Researcher: This nanobody covers a patch of helices and loops on its target, a contact-dependent growth inhibition system immunity protein from Nocardioides.

The target is MEAELLRQLMAAYFHEDFQDVYGGVWETIDAFVADDPAESVLLPDEIAAVLAEFPTEEATAGYVISLGCCYQPQPNDGGYRGWLAEIARRVSSAVGGARPV

The starting binder is QVQLVESGGGLVQAEGSLRLSCLVSGDTSGWAIMGWYRQAPGKQREFVARIFRNGYIDYADSVRGRFTISKDNSKKTLYLQMGSLQPEDTAVYYCRLRSYGSYWGQGTQVTVSS

Modelled complex:
């Protein structure tokens, strides 16, 4: 599985200090999108592929942790799978009308 | 405000080596990705190498095994060590920083003669 943008997000942005640097989970997503909006258009499709490849919460969590993510989504917030789905939704909304083919 | 200044470009013979430097000034506390890109005449700018905040490193396939990216935090400098240089490595090389925005250096010319 090659989820290049998701790897960049997890390895470079969700580091151990992300809350101090960006302010929170969604502020971190906003920073990722703002830093390269054109490339970020592709992230929702990568997330959809990851959710399909890893159909359980345990498999998804293991994959995301292997990418270097220091944030642990709460089960009440839908865990890793719910978190990835919400990232995809917010990024699709934020980047608007450009769609990858 | 962030500024990037590349140096170390020049003319080198094929199979030679060169080290590029990128001096970073300004507030970099929010840095996420530092990297090198290049643009040959008549071609689009292409990715060369990058380092992520967590220490992961990516290389383009065309340079893997020949180039090494590194940084020195005390000197606020990003490096690209280029070995086994070939004429097709001839390009303007740009430093890039993602840190509350996307910043580019002015570029430094690398010319590899046969």
């Amino acid at each position: 599985m090659e989820a290049e943008l998701l790897r960049q997000l997890m390895a470079a942005y969700f580091h151990e200090d992300f809350q101090d640097v960006y302010g929170g989970v969604w502020e971190t997503i906003d920073a990722f999108v703002a830093d390269d909006p054109a490339e970020s258009v592709l992230l929702p499709d990568e997330i959809a592929a990851v959710l399909a490849e890893f159909p359980t919460e345990e498999a998804t969590a293991g994959y995301v942790i292997s990418l270097g993510c220091c944030y642990q989504p709460q089960p009440n917030d839908g865990g890793y799978r719910g978190w990835l789905a919400e990232i995809a939704r917010r990024v699709s909304s934020a980047v608007g009308g450009a769609r990858p083919v | 405000q962030v500024q990037l200044v590349e140096s170390g470009g020049g003319l080198v013979q094929a199979e030679g080596s060169l080290r590029l430097s990128c001096l970073v000034s300004g507030d970099t506390s929010g840095w996420a990705i530092m990297g090198w890109y290049r643009q040959a005449p008549g071609k689009q700018r292409e990715f060369v190498a990058r380092i992520f905040r967590n220490g992961y490193i990516d290389y383009a396939d065309s340079v893997r095994g020949r180039f090494t990216i590194s940084k020195d935090n005390s000197k606020k400098t990003l490096y690209l060590q280029m070995g086994s240089l070939q004429p097709e490595d001839t390009a303007v090389y740009y430093c890039r920083l993602r840190s509350y925005g996307s910043y580019w250096g002015q570029g430094t010319q690398v010319t590899v003669s046969s």

Modeller: All structures and binding effects here are computed, not measured. Numbering is sequential along each chain. Swaps are always in the binder, and the parent is the best design so far.

Researcher: Take W31I+N54E+R98K+S99G. N54 hydrogen-bonds to target A11, R98 reaches target Q8, Y13, F32, D35 and E39, and the others make little contact. True or false: this mutant binds less well?

Modeller: False; predicted binding improves, making it the parent. The pose shifts, with E54 salt-bridging target R7 and K98 pairing with target D36. These charge pairs may help, but no swap is isolated.

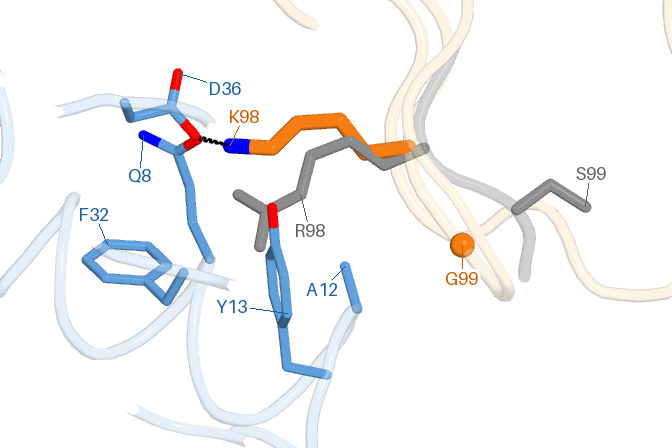
R98K+S99G near target Q8, Y13 and D36, with old side chains gray, new ones orange and target residues blue. In every panel, a dashed line is a polar contact in that particular model; the text follows the consensus of the predictions, so the two can differ.

Researcher: In R53W+D58R+Y100S+S102N, the main contacts involved are Y100 against target H15, D17 and V21, and D58 beside target E4. Would this favor binding?

Modeller: No, it is predicted to disfavor binding strongly, with no reliable pose. Serine probably cannot cover the surface that tyrosine does.

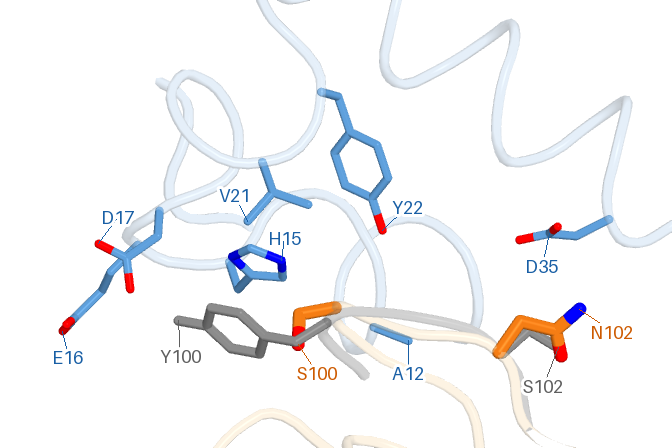
Y100S+S102N on the parent's pose, near target H15, D17, V21 and D35.

Researcher: A32 rests on target A11 and A12, and R96 salt-bridges target D36. Does A32H+R96N impair binding?

Modeller: Yes, severely in the prediction, which finds no convincing placement. Histidine may crowd the target helix.

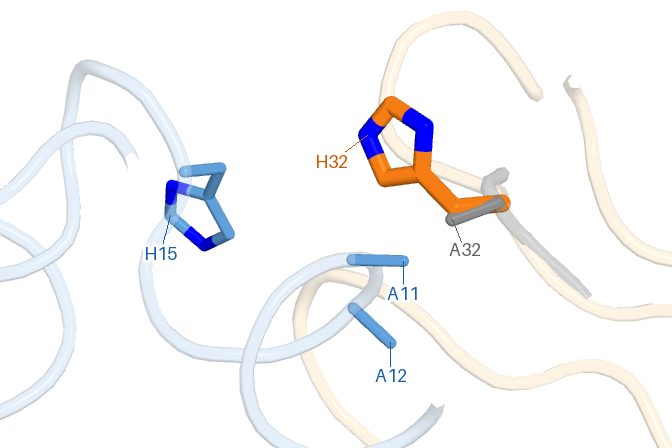
A32H on the parent's pose, near target A11, A12 and H15.

Researcher: I33 touches target Q8 and A12, E54 and Y56 meet target R7, and K98 pairs with target D36. Does I33A+E54N+Y56D+K98R improve complementarity?

Modeller: No, modelled binding is far worse and the pose uncertain. Alanine could leave a gap against the helix, though any of these swaps might contribute.

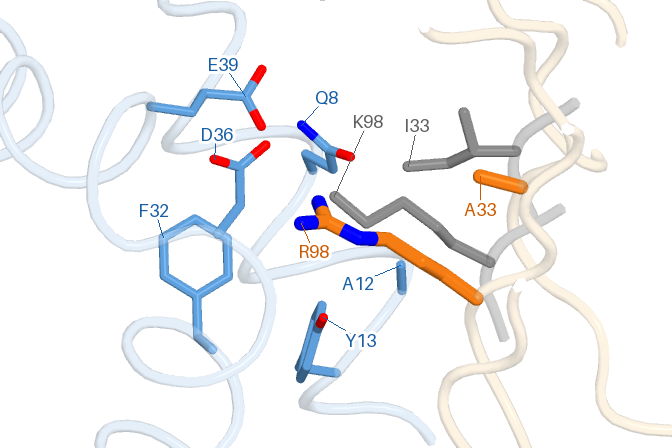
K98R+I33A with target Q8, A12, Y13 and D36.

Researcher: E54N+S102G alters the salt bridge to target R7 and a glancing contact with target D35. True or false: binding weakens?

Modeller: False; predicted binding is about the same, and the parent stays. In a shifted pose, N54 grazes target A11 and the G102 backbone hydrogen-bonds to target D35, perhaps offsetting the lost bridge.

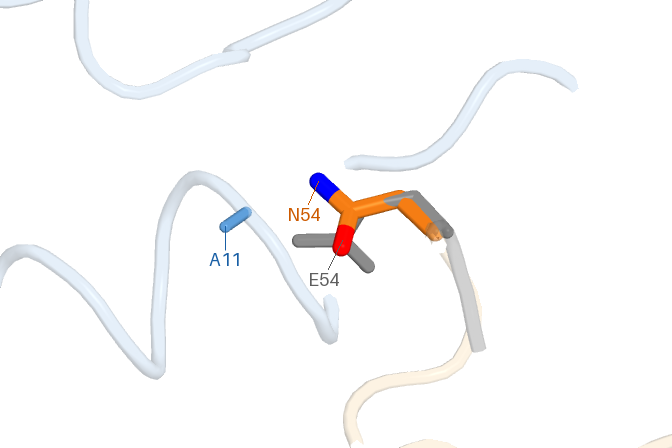
E54N beside target A11, with the parent overlaid on the new pose.

Researcher: F52 lies on target R7 and Q8, while K98 meets target Q8, Y13 and D36. Would F52E+K98Y favor binding?

Modeller: No, computed binding falls sharply, without a settled pose. Losing both aromatic packing and a salt bridge is the likely cost.

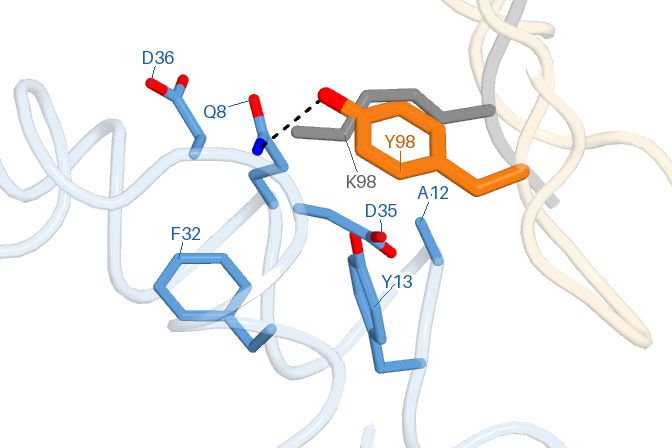
K98Y with target Q8, Y13 and D36.

Researcher: I33 lies against target Q8 and A12, while S102 brushes target D35. Does I33L+S102G impair binding?

Modeller: No, the predicted gain is large, and this becomes the parent. L33 keeps the same partners, R53 salt-bridges target E16, and the G99 backbone bonds to target H15, although E54 loses target R7. Leucine may seat better and glycine may relax CDR3, but neither swap appears alone.

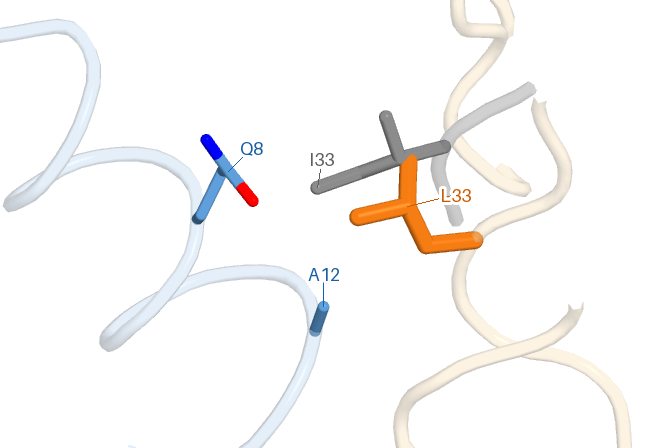
I33L against target Q8 and A12.

Researcher: A32 touches target A12, F52 and Y56 lean on target R7, and D58 sits near target E4. Does A32F+F52Q+Y56W+D58L improve the fit?

Modeller: No, predicted binding is much worse, with no trustworthy pose. Phenylalanine may be too bulky at 32, and glutamine a poor substitute for the ring at 52.

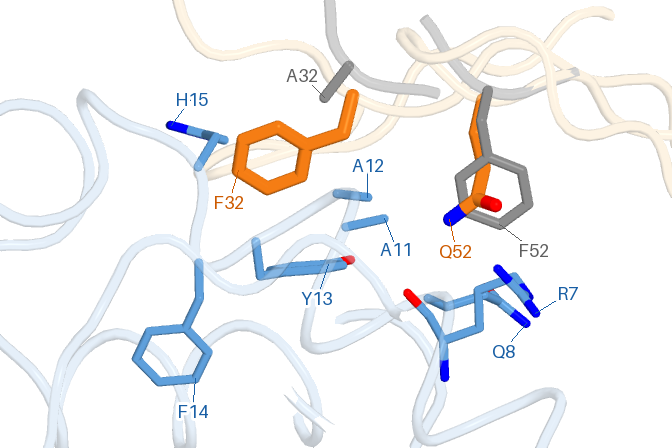
F52Q+A32F on the parent's pose, near target R7, Q8, A11 and A12.

Researcher: Consider R53H+D58N+G99A+G101Y. R53 pairs with target E16, D58 neighbors target E4, the G99 backbone bonds to target H15 and Y22, and G101 skims target V21 and Y22. True or false: binding suffers?

Modeller: True, badly, and the modelled pose is unreliable. Replacing both glycines may deny CDR3 its close approach.

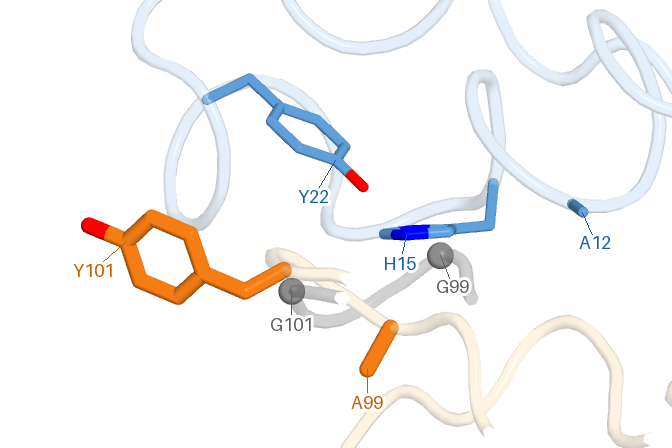
G99A+G101Y on the parent's pose, near target A12, H15 and Y22.

Researcher: G30 has no lasting target contact, while R53 holds that bridge to target E16. Would G30S+R53G favor binding?

Modeller: No, it is expected to weaken binding. Neither new residue engages the target, and the lost bridge probably outweighs a new one from R96 to target D35.

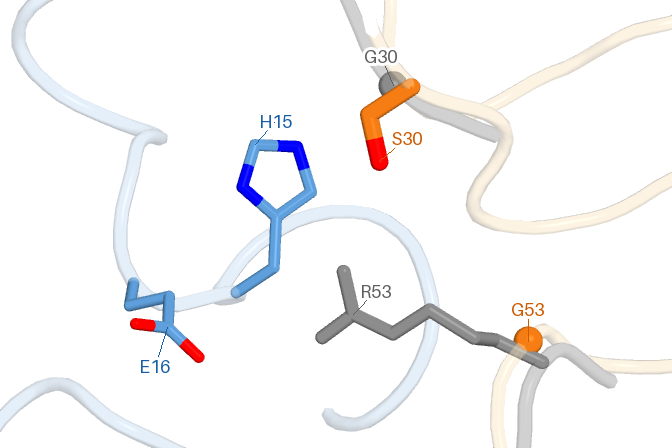
R53G+G30S with target H15 and E16.

Researcher: Y56 rests against target R7, and R96 bonds to target D35 and D36. Does Y56D+R96T impair binding?

Modeller: No, predicted binding improves, and this mutant is the new parent. T96 makes no steady contact, but D56 and D58 both salt-bridge target R7, and framework Y37 bonds to target E39. The paired acids plausibly more than repay the lost R96 contacts.

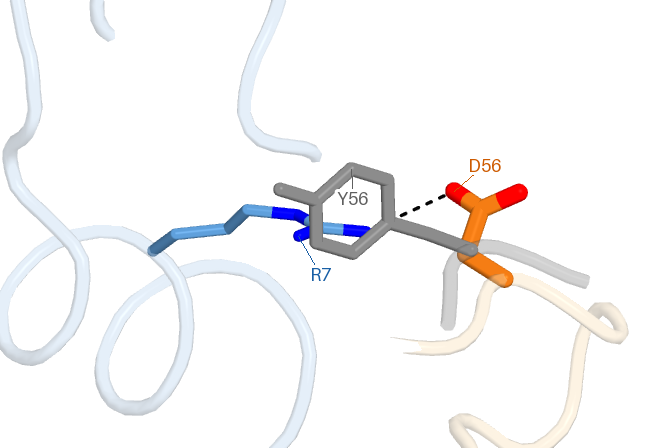
Y56D beside target R7.

Researcher: A32 meets target A12, D58 pairs with target R7, Y100 covers target H15, D17 and V21, and the G101 backbone bonds to target Y22. Does A32V+D58Q+Y100G+G101I improve complementarity?

Modeller: No, computed binding worsens greatly, leaving no clear placement. Removing the tyrosine ring and a charge pair could each be costly.

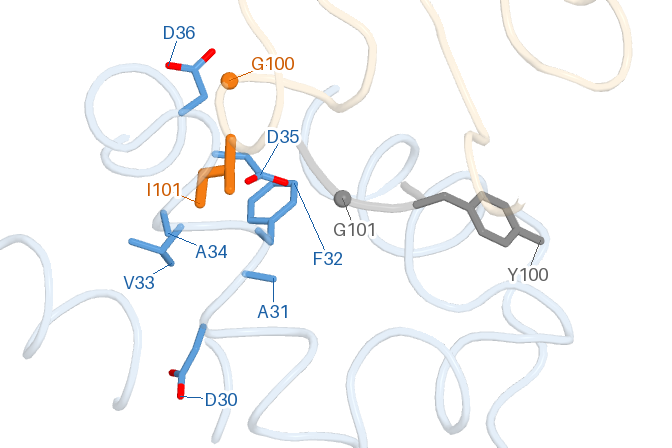
Y100G+G101I on the parent's pose, with target D30 through D36.

Researcher: R50 contacts target Q8 and E39, while K98 contacts target Y13, D36 and E39. True or false: R50T+K98Y binds less well?

Modeller: True, far less well in the prediction, with a doubtful pose. That acidic patch probably needs these positive charges.

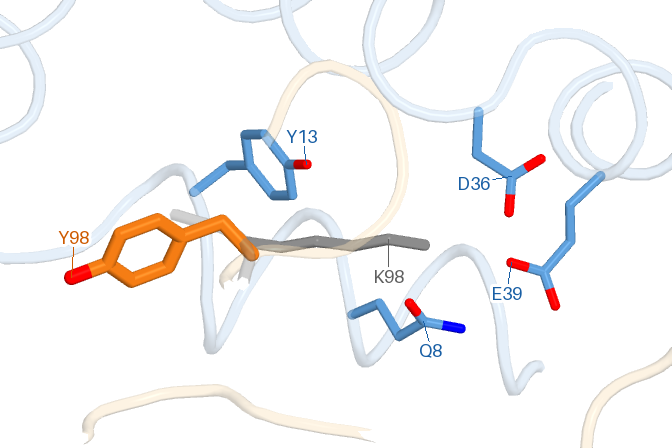
K98Y on the parent's pose, near target Y13, D36 and E39.

Researcher: E54 now has no steady partner, and D58 bridges to target R7. Would E54N+D58E favor binding?

Modeller: No, modelled binding is far worse. E58 keeps the bridge, but the pose shifts, separating R50 from target E39 and R53 from target E16. The longer acid may displace the binder, though E54N could contribute.

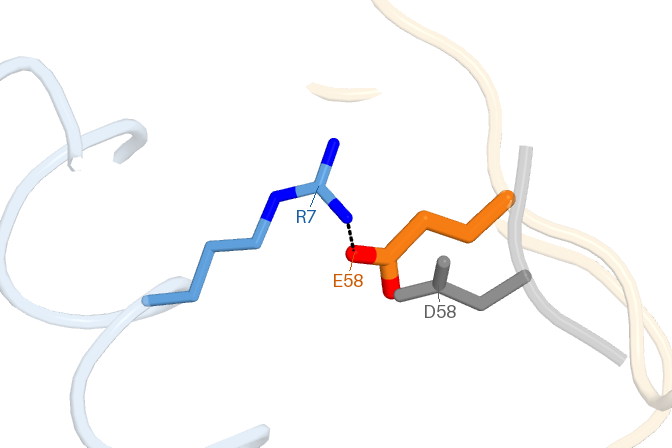
D58E beside target R7.

Researcher: The G99 backbone bonds to target H15 and Y22, and G102 grazes target D35. Does G99S+G102S impair binding?

Modeller: Yes, the predicted loss is large, with no dependable pose. The loop may need glycine's small size or backbone freedom at one or both positions.

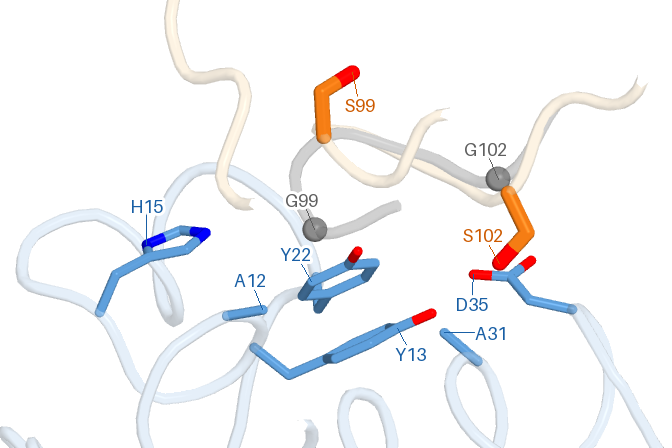
G99S+G102S on the parent's pose, near target H15, Y22 and D35.

Researcher: F52 and D58 both meet target R7, Y100 bonds to target D17, and G102 lies by target D35. Does F52M+D58I+Y100T+G102H improve the fit?

Modeller: No, expected binding drops steeply and the pose is unresolved. Two rings and a salt bridge go together, so the cause is unclear.

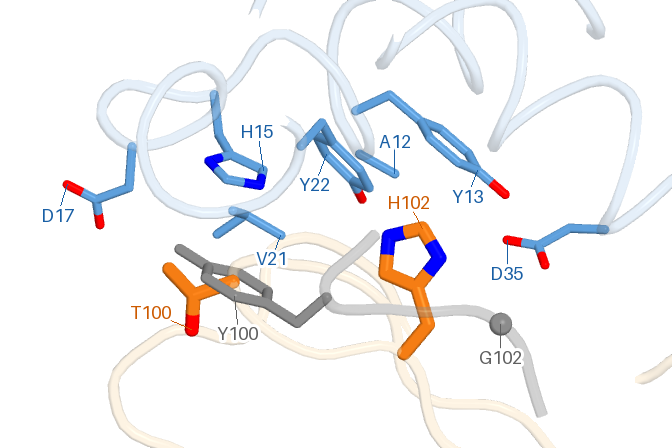
Y100T+G102H with target H15, D17, V21 and D35.

Researcher: F52 covers target R7, Q8 and A11, while Y100 covers target H15, D17 and V21. True or false: F52N+Y100R weakens binding?

Modeller: True, greatly, with no convincing predicted pose. These polar replacements probably cannot reproduce the rings' packing.

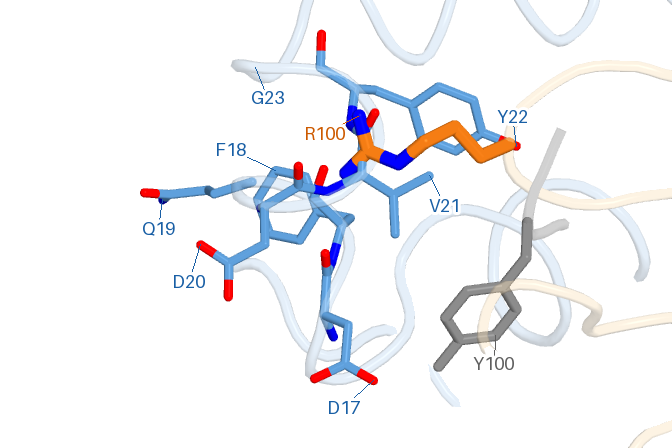
Y100R on the parent's pose, near target D17, V21 and Y22.

Researcher: L33 nestles against target Q8 and A12, and G101 bonds to target Y22. Would L33F+G101H favor binding?

Modeller: No, computed binding is much poorer and the placement uncertain. Either ring may overfill its site.

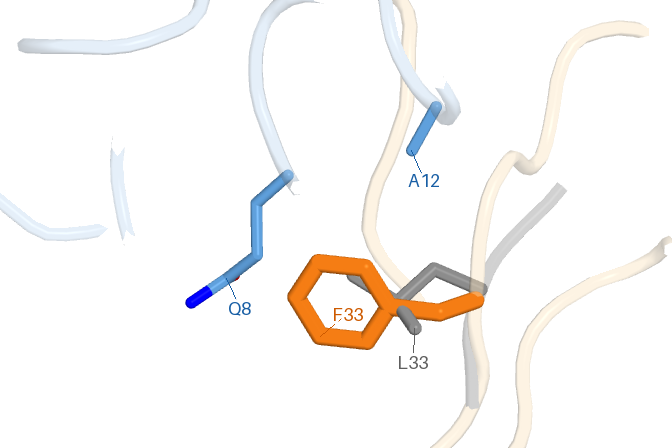
L33F on the parent's pose, near target Q8 and A12.

Researcher: Which design is best overall?

Modeller: The one carrying W31I+I33L+N54E+Y56D+R96T+R98K+S99G+S102G, with a confident pose and far better predicted binding than the start.

Its sequence is QVQLVESGGGLVQAEGSLRLSCLVSGDTSGIALMGWYRQAPGKQREFVARIFREGDIDYADSVRGRFTISKDNSKKTLYLQMGSLQPEDTAVYYCTLKGYGGYWGQGTQVTVSS

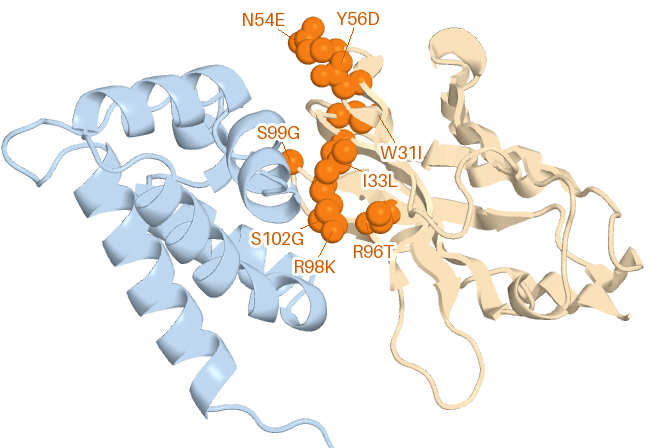
The final complex, target pale blue and binder pale orange, with changed side chains as orange spheres.

Researcher: What does this target want from a binder?

Modeller: The predictions favor small A32, aliphatic L33 and aromatic F52 against the target helix from R7 to A12, and aromatic Y100 over target H15, D17 and V21. Glycines at 99, 101 and 102 appear to let CDR3 lie close.

They also favor complementary charges: D56 and D58 for target R7, R53 for target E16, and R45, R50 and K98 for the acidic patch at target D36 and E39, supported by framework Y37 and W104. Since swaps come in groups, individual roles remain inferences, but the predictions argue against bulk at 32, 33 or those glycines, against losing either aromatic ring, and against stripping those charges.